Predicted effects of mutations in a nanobody against an XRE family transcriptional regulator from Hyphomicrobiales

The surface covered by the binder was a mixed one, built from stretches of helix and the loops that join them. Nonpolar side chains formed much of its middle, while charged and polar groups and exposed backbone lay among and around them. The target was an XRE family transcriptional regulator from Hyphomicrobiales, and the sequence used may be a single domain of it. Structures and binding outcomes alike were computed here, not measured.

Target sequence: MHIAYALRRENEMKPEDFTAWRERMGFNRVQAAEALGLSRNMPQRYEDGAAEIPLYIALACAALIRGIAPWPK

The binder was a nanobody, a single antibody domain that makes most of its contacts through three loops, CDR1, CDR2 and CDR3. Its residues are numbered sequentially along the chain, not by an antibody numbering scheme.

Starting binder sequence: QVQLVESGGGVVQAGGSLRLSCAASGSISKATRRAWYRQAPGNVRRLVAAINISNGKTNYEDSVRGRFTISRDNAENTVSLQMNSLKPEDTAIYYCNVMTLRKGKRSIGHSWGQGTQVTVSS

Folding the sequences together gives this model.
Amino acid sequence: MHIAYALRRENEMKPEDFTAWRERMGFNRVQAAEALGLSRNMPQRYEDGAAEIPLYIALACAALIRGIAPWPK
Amino acid sequence: QVQLVESGGGVVQAGGSLRLSCAASGSISKATRRAWYRQAPGNVRRLVAAINISNGKTNYEDSVRGRFTISRDNAENTVSLQMNSLKPEDTAIYYCNVMTLRKGKRSIGHSWGQGTQVTVSS
């Protein structure tokens, strides 16, 4: 049970969630990398499941889709 | 520096249509994306429709897909939102947005209009 909980946390961003966010933003993968300050291959790695998506990326995606400027603004 | 001015808002009955326009003054040559957001009272501003400048592809919030259309004119200084089959839940202040991604600066810039009110009465 706790292993399943650890794999499926309520706030966990999945590969398909990253793709949905990127497409909703109107971005290709290069633009998504630029928006998030990532190397160009990281969006593909997130979307293919080759890398886990960190919490701070999920939070950044949430801010970006709402048009929120980076802190401290 | 870019200034954006929305127009075309107003009061319409449910089922009606409105066309919003967003005129840009200043250079938009580095824009990555043009978009419309909306904000209803007591809610966060939400992305409604976007158009990617590099390839012209559009994307829409699910609740407006098939009813709203984002477009650019040939001069690319004006972006429009055609809103058909309007519903009371579409009532909001609508903002146009220009997003710029600066690869070498690792920065994202937003320019916002002042907003235009759309009110849909039943």

In the starting model, binder CDR2 lay over one end of the site, where N59 hydrogen-bonded to the backbone of target E23 and N52 to the backbone of G26 and to Q31. Binder CDR1 contributed T32, against target Q31, and R33, against M25. Binder CDR3 crossed the nonpolar middle: M99 met target M25 and F27, L101 met F27, Q31, E34 and A35, and I108 met L64. H110, near the end of CDR3, lay against target G67. Framework residues Y37, L47 and W112 completed the contact. Mutations were tried in steps, each on the incumbent, meaning the best design so far.

The first step was M to L at position 99 in binder CDR3, where M99 had packed against target M25 and F27. With the mutation swapped in, the nanobody was predicted to end up a stronger binder, and L99 was carried forward. The new side chain kept its contact with F27 but not with M25. Elsewhere, K103 lost its contact with target E34, and R106 lost a hydrogen bond to the backbone of G37. The modelled contacts became fewer, so they do not explain the gain; they show only that a nonpolar side chain still faced F27.

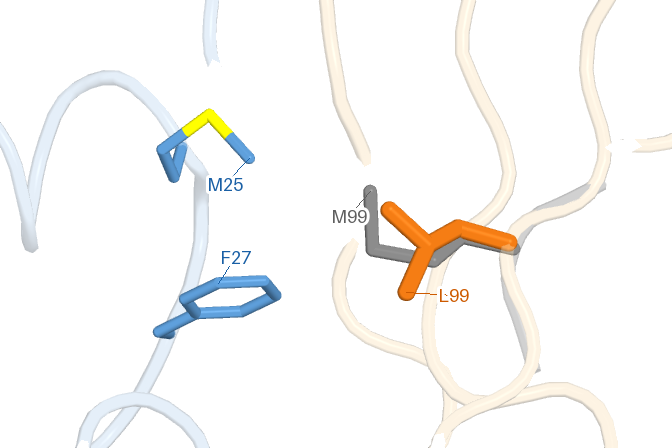
M to L at position 99, with target residues M25 and F27; the old side chain is gray, the new one orange and the target blue. These views use one predicted model apiece and draw its polar contacts as dashes; a bond that most other predictions lack is treated as absent in the text.

The next mutation was H to F at position 110, late in binder CDR3, where H110 had touched only target G67. When it was made, predicted binding to the target went up, and F110 joined the incumbent. F110 reached L64, I68 and A69 as well as G67, and R106 regained its hydrogen bond to the backbone of G37. The likely reason is that a larger, less polar ring suited this largely nonpolar patch.

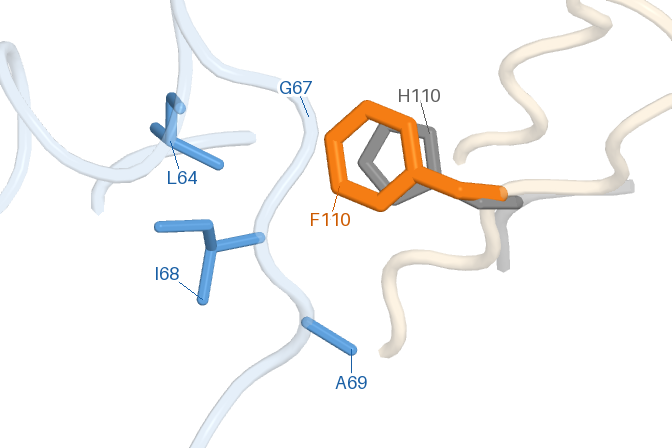
H to F at position 110, with target residues L64, G67, I68 and A69.

L to I at position 101 followed, in the middle of binder CDR3. L101 had packed against target F27, Q31 and A35. With I101 in place, the binder was predicted to match the incumbent, which kept L101. The new side chain stayed on F27 and A35 and exchanged Q31 for E34. I108 gained a contact with A35, while R106 lost its contacts with G37. Leucine and isoleucine are both nonpolar and equal in size, which probably accounts for the small effect.

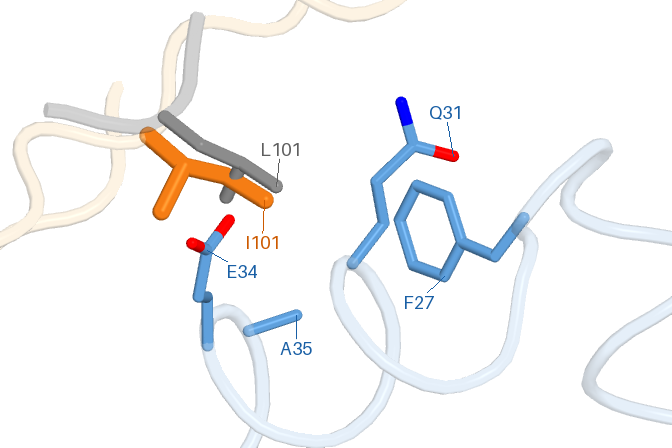
L to I at position 101, with target residues F27, Q31, E34 and A35.

At position 106, also in binder CDR3, R was changed to K. R106 had packed against target G37 and hydrogen-bonded to its backbone. The predicted outcome was no change in affinity, and R106 was retained. K106 still packed against G37 but made no hydrogen bond there. Both side chains are long and positively charged, and that shared character may have been enough to hold the prediction level.

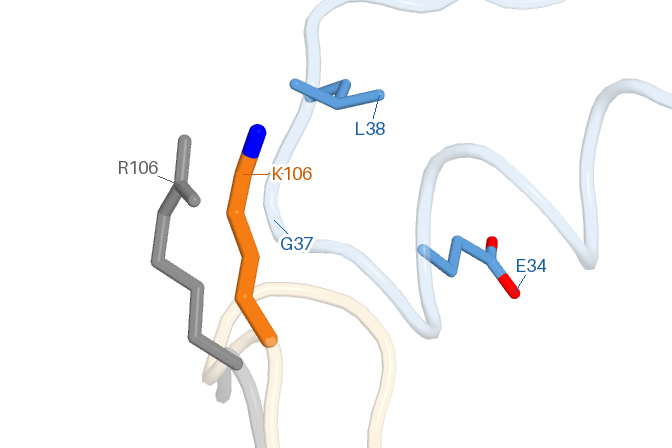
R to K at position 106, with target residues E34, G37 and L38.

The mutation R to K at position 33 was in binder CDR1, where R33 had packed against target M25. Against the target, the K33 form was predicted to perform far worse than the incumbent, so R33 stayed. K33 still touched M25, and the positive charge was unchanged, so neither accounts for the drop. Two hydrogen bonds disappeared elsewhere, from Y37 to the backbone of I65 and from R106 to the backbone of G37. Their loss may be part of the cost.

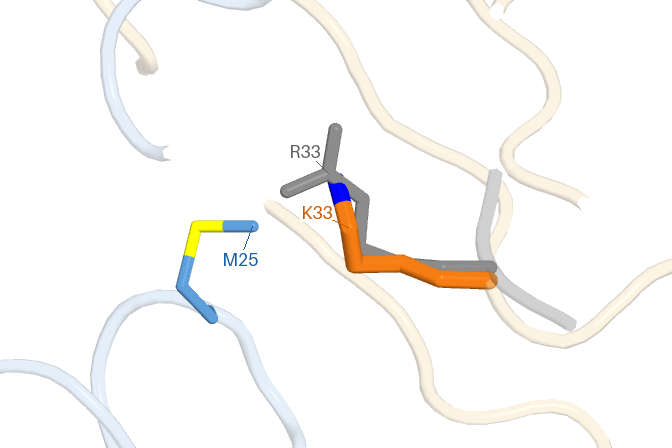
R to K at position 33, with target residue M25.

In binder CDR2, A was changed to Y at position 50. A50 had made no steady contact with the target. With Y50 swapped in, the nanobody was predicted to end up a much weaker binder, and A50 was kept. The tyrosine did find partners: it hydrogen-bonded to the backbone of E23 and G26 and packed against M25 and G26, and R33 gained a hydrogen bond to the backbone of M25. In exchange, T32 lost its contact with Q31, N52 its hydrogen bond to Q31, and Y37 its hydrogen bond to the backbone of I65. The likely reason is size, with the bulky ring gaining contacts of its own at the expense of its neighbors'.

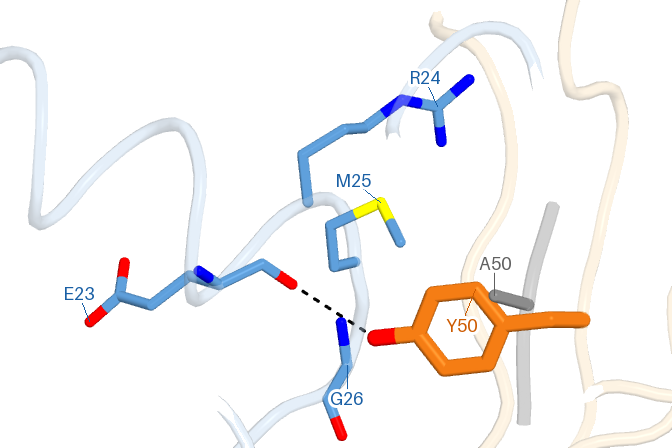
A to Y at position 50, with target residues E23, R24, M25 and G26.

N to E at position 59, also in binder CDR2, replaced a neutral amide with a negative charge. N59 had hydrogen-bonded to the backbone of target E23 and to R24, and had packed against R24. When the mutation was made, predicted binding went down sharply, and N59 remained. E59 formed a salt bridge with R24 but lost the hydrogen bond to E23. Around it, R33, N52 and I108 each gained a contact, while T32 and N52 lost theirs with Q31 and L47 lost a backbone hydrogen bond to R24. A plausible reason is that the new negative charge also lay close to E23, which carries the same charge.

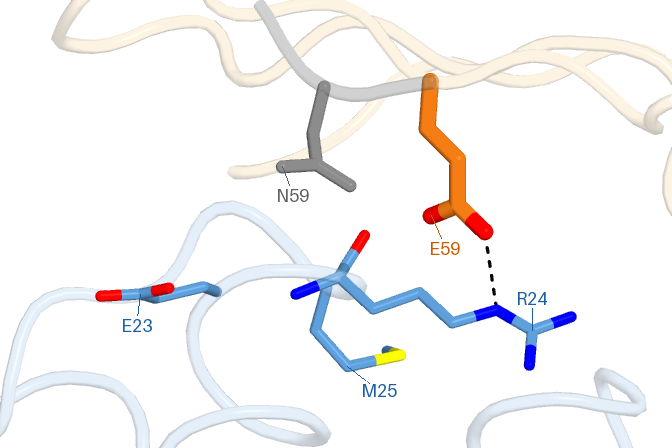
N to E at position 59, with target residues E23, R24 and M25.

The following step combined three mutations: R to I at position 33 in CDR1, N to S at position 55 in CDR2, and I to V at position 108 in CDR3. In the incumbent, R33 packed against target M25, N55 made no steady contact, and I108 packed against L64 and P70. With all three in place, the binder was predicted to outbind the incumbent, and I33, S55 and V108 were carried forward together. I33 now packed against G26 and F27, S55 still made no steady contact, and V108 kept both of its partners. A nonpolar side chain beside F27 is a reasonable source of the gain, but the three were not separated, so none can be credited.

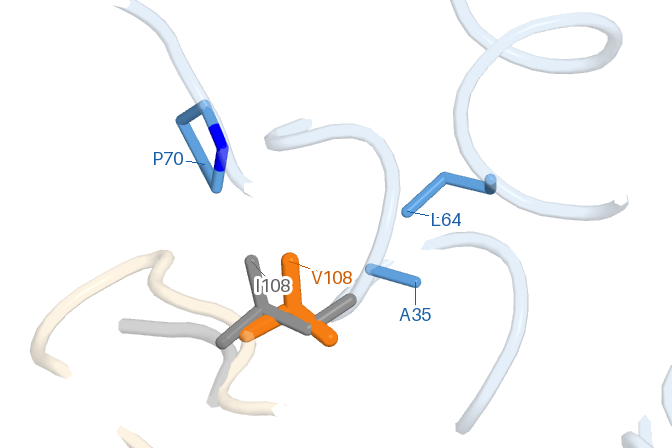
I to V at position 108, with target residues A35, L64 and P70.

G to I at position 104 was a change within binder CDR3, at a residue with no steady target contact. The predicted outcome was no change in affinity, and G104 was retained. I104 made no steady contact either, which fits the flat result: the added nonpolar bulk had nothing on the target to act upon.

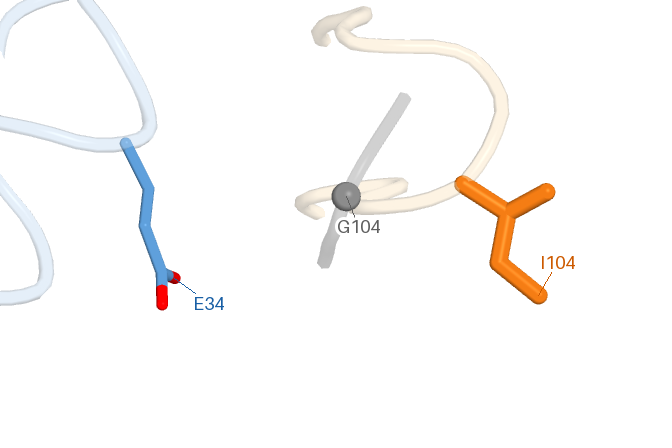
G to I at position 104, with target residue E34.

Another step joined N to Y at position 52, N to Y at position 59 and V to F at position 108. Binder N52 had hydrogen-bonded to the backbone of target G26 and to Q31, N59 had hydrogen-bonded to the backbone of E23 and packed against E23 and R24, and V108 had packed against L64 and P70. Against the target, the triple mutant was predicted to perform far worse than the incumbent, which was left unchanged. The variant could not be placed reliably on the target, so its new contacts cannot be read. All three side chains became large and aromatic, and crowding is possible, but the blame cannot be divided among them.

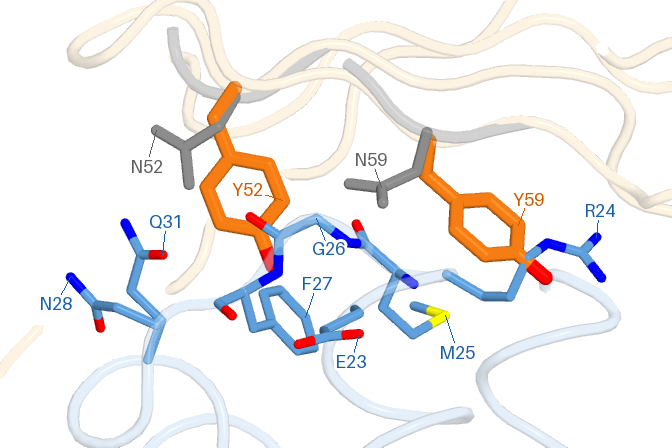
N to Y at positions 52 and 59, laid onto the earlier design's pose, with target residues E23, R24, M25, G26, F27, N28 and Q31.

Position 110 was then revisited with F to P. F110 had packed against target L64, G67, I68 and A69. With P110 swapped in, the nanobody was predicted to end up a much weaker binder, and F110 stayed. P110 touched only G67, and V108 lost its contacts with L64 and P70. W112 gained a hydrogen bond to the backbone of G67, evidently too little to compensate. The smaller side chain, with no aromatic ring, probably left much of the nonpolar patch uncovered.

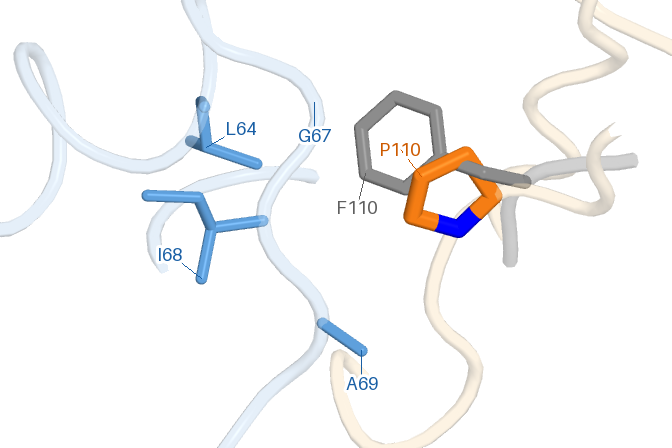
F to P at position 110, with target residues L64, G67, I68 and A69.

N to R at position 59 placed a positive charge where N59 had hydrogen-bonded to the backbone of target E23 and packed against E23 and R24. When this mutation was made, predicted binding went down by a large margin, and N59 was kept. R59 preserved the hydrogen bond and the contact with E23 but no longer packed against R24. Repulsion between the two like-charged arginines is the likely reason.

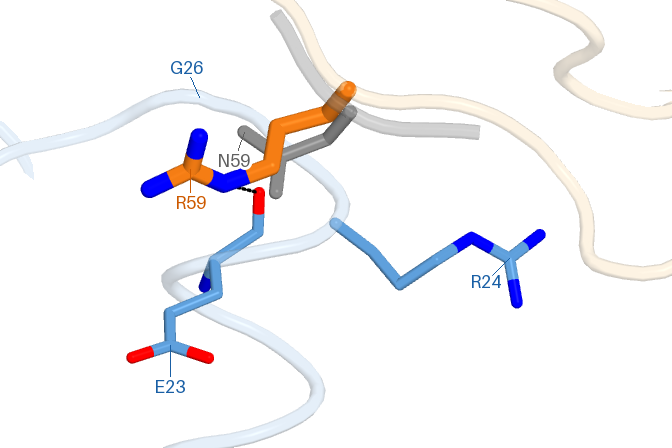
N to R at position 59, with target residues E23, R24 and G26.

Three CDR3 mutations came next as a group: L to R at position 99, L to P at position 101 and G to A at position 104. L99 had packed against target F27 and L101 against Q31 and A35, while G104 had made no steady contact. With the group in place, the binder was predicted to underperform the incumbent by a wide margin, and none was adopted. No reliable pose was obtained for the variant. Charge at position 99 and the loss of leucine at position 101 both run against a nonpolar surface, but the step does not show which mattered.

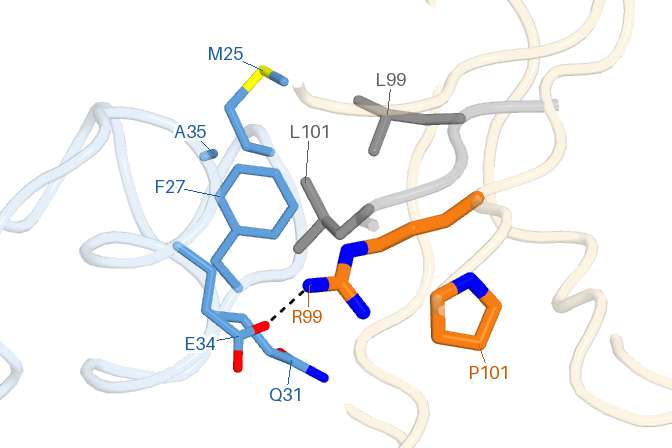
L to R at position 99 and L to P at position 101, with target residues M25, F27, Q31, E34 and A35.

F to H at position 110 restored the starting residue in the context of the newer incumbent, where F110 packed against target L64, G67, I68 and A69. The predicted outcome was a loss of affinity, plain but not extreme, and F110 remained. H110 touched only G67, while V108 gained A35 and lost P70. Histidine also has an aromatic ring, so its smaller size and greater polarity are the likelier reasons.

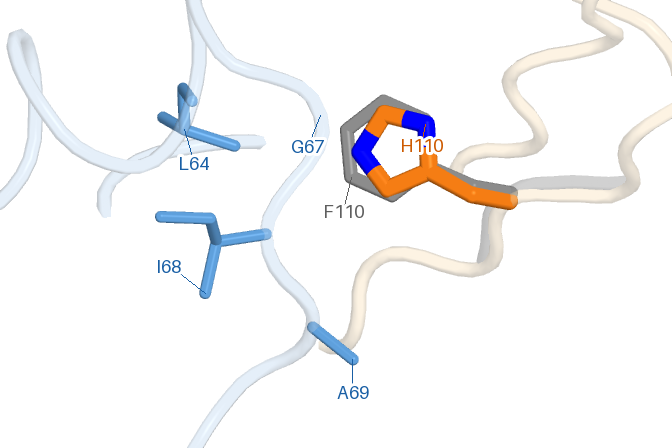
F to H at position 110, with target residues L64, G67, I68 and A69.

N to D at position 52 altered the binder CDR2 residue that had hydrogen-bonded to the backbone of target G26 and to Q31. Against the target, the D52 form was predicted to perform far worse than the incumbent, so N52 was retained. D52 kept the hydrogen bond to Q31 but lost the one to G26, and L47 lost its backbone hydrogen bond to R24. The probable reason is that a negatively charged group could not replace the neutral amide at G26.

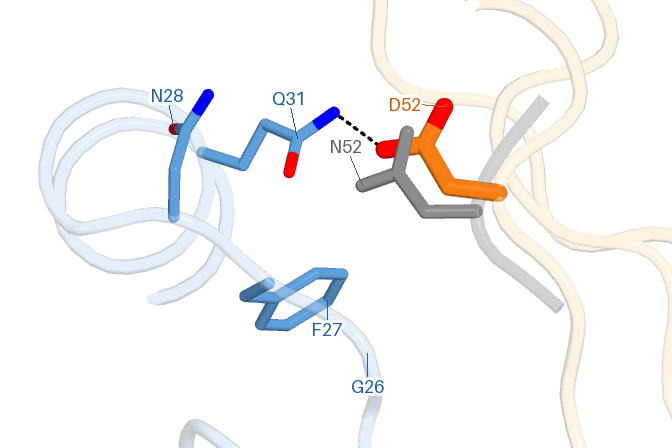
N to D at position 52, with target residues G26, F27, N28 and Q31.

At position 104, G was next changed to H. G104 had no steady contact with the target. With H104 swapped in, the nanobody was predicted to end up binding just like the incumbent, which kept G104. H104 made no steady contact either, so a larger, more polar side chain again had little to act upon.

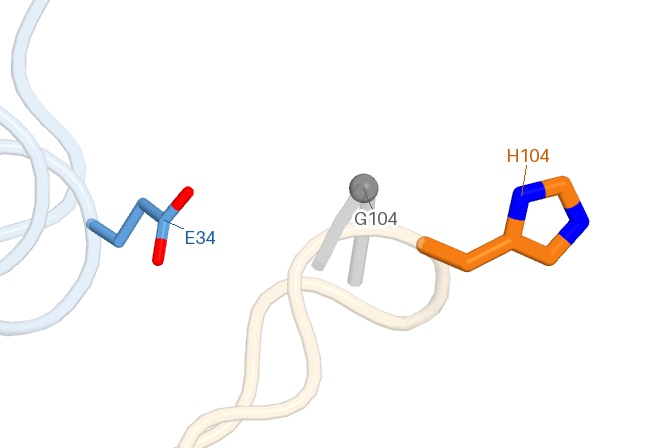
G to H at position 104, with target residue E34.

A further combination comprised T to S at position 32 in CDR1, A to R at position 50 in CDR2 and R to G at position 106 in CDR3. T32 had packed against target Q31, A50 had only grazed R24 and M25, and R106 had packed against G37 and hydrogen-bonded to its backbone. When the three were made together, predicted binding went down, and all were left out. S32 lost its steady contact, and G106 merely grazed P70. R50 hydrogen-bonded to the backbone of R24 and packed against M25, and L101 gained F27, but L47 and N52 lost hydrogen bonds to R24 and Q31. Removing the long side chain at position 106 may have contributed, though the step cannot separate it from the others.

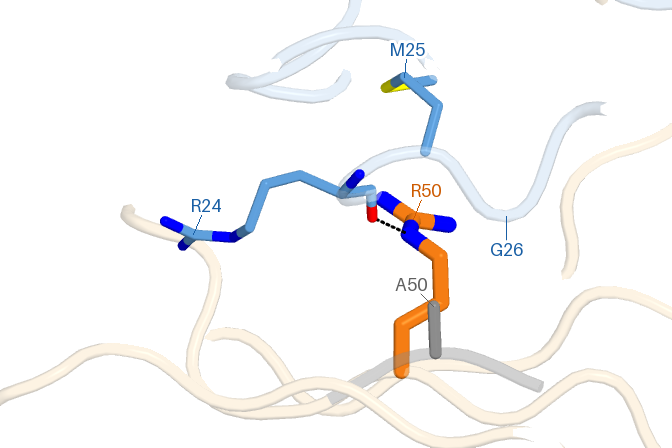
A to R at position 50, with target residues R24, M25 and G26.

G to S at position 109 changed a binder CDR3 residue with no steady target contact. With S109 in place, the binder was predicted to match the incumbent, and G109 was kept. The serine also found no steady partner, consistent with a small polar group facing away from the interface.

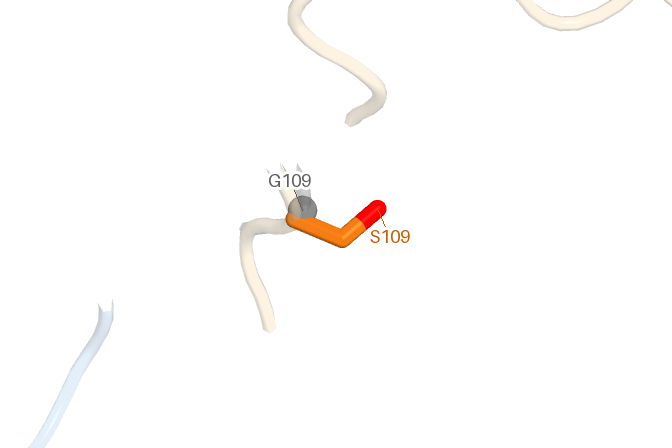
G to S at position 109, with no target residue close enough to be drawn.

One more combination brought together A to S at position 50, N to D at position 59 and L to R at position 99. A50 had grazed target R24 and M25, N59 had hydrogen-bonded to the backbone of E23 and packed against E23 and R24, and L99 had packed against F27. The predicted outcome was a large loss of affinity, and the incumbent stood. The variant had no dependable pose. Two of the mutations introduced charge, at positions where N59 and L99 had been neutral, but their separate effects remain unknown.

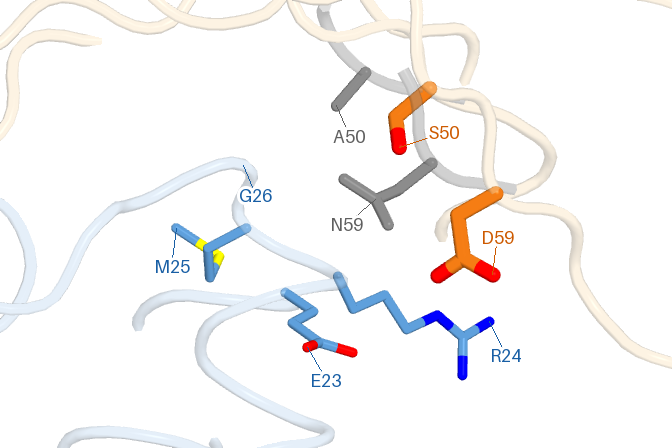
N to D at position 59 and A to S at position 50, with target residues E23, R24, M25 and G26.

The best design overall was therefore the one carrying I33, S55, L99, V108 and F110. It was predicted to bind far better than the starting nanobody, and its modelled interface was held with moderate confidence.

Best binder sequence: QVQLVESGGGVVQAGGSLRLSCAASGSISKATIRAWYRQAPGNVRRLVAAINISSGKTNYEDSVRGRFTISRDNAENTVSLQMNSLKPEDTAIYYCNVLTLRKGKRSVGFSWGQGTQVTVSS

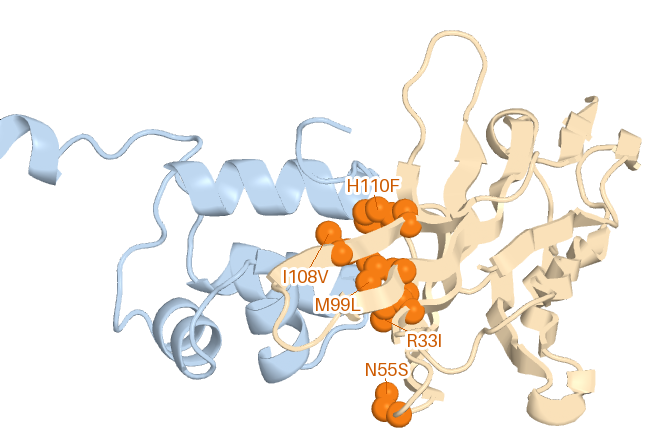
The whole final complex, with the target in pale blue, the binder in pale orange and the side chains that differ from the start as orange spheres.

Taken together, the predictions favor a binder that presents nonpolar side chains to the middle of this target and neutral amides to its E23 to Q31 edge. Position 110 gave the clearest lesson: F covered L64, G67, I68 and A69, whereas H and P each reached only G67 and were predicted to bind less well. At position 99, L was favored over M, facing F27; R appeared there only in combinations that fared badly. At position 101, L and I were interchangeable. V at position 108 and I at position 33 belonged to the favored design, but they arrived together with S55, so their individual value is unproven. K at position 33 was strongly disfavored.

In CDR2, the predictions favor keeping N52, which bonded to G26 and Q31, and N59, which lay between the oppositely charged E23 and R24. A negative charge at position 52, or a charge of either sign at position 59, carried a large predicted cost. Position 50 is best kept small, since Y made new contacts there yet was disfavored. A long, positively charged side chain suited position 106, where R and K were equivalent. Positions 104 and 109 lay away from steady contact and tolerated the single changes tried, so they offer little leverage. The broader caution is that a new hydrogen bond or salt bridge was no guarantee of a better prediction when neighboring contacts were lost.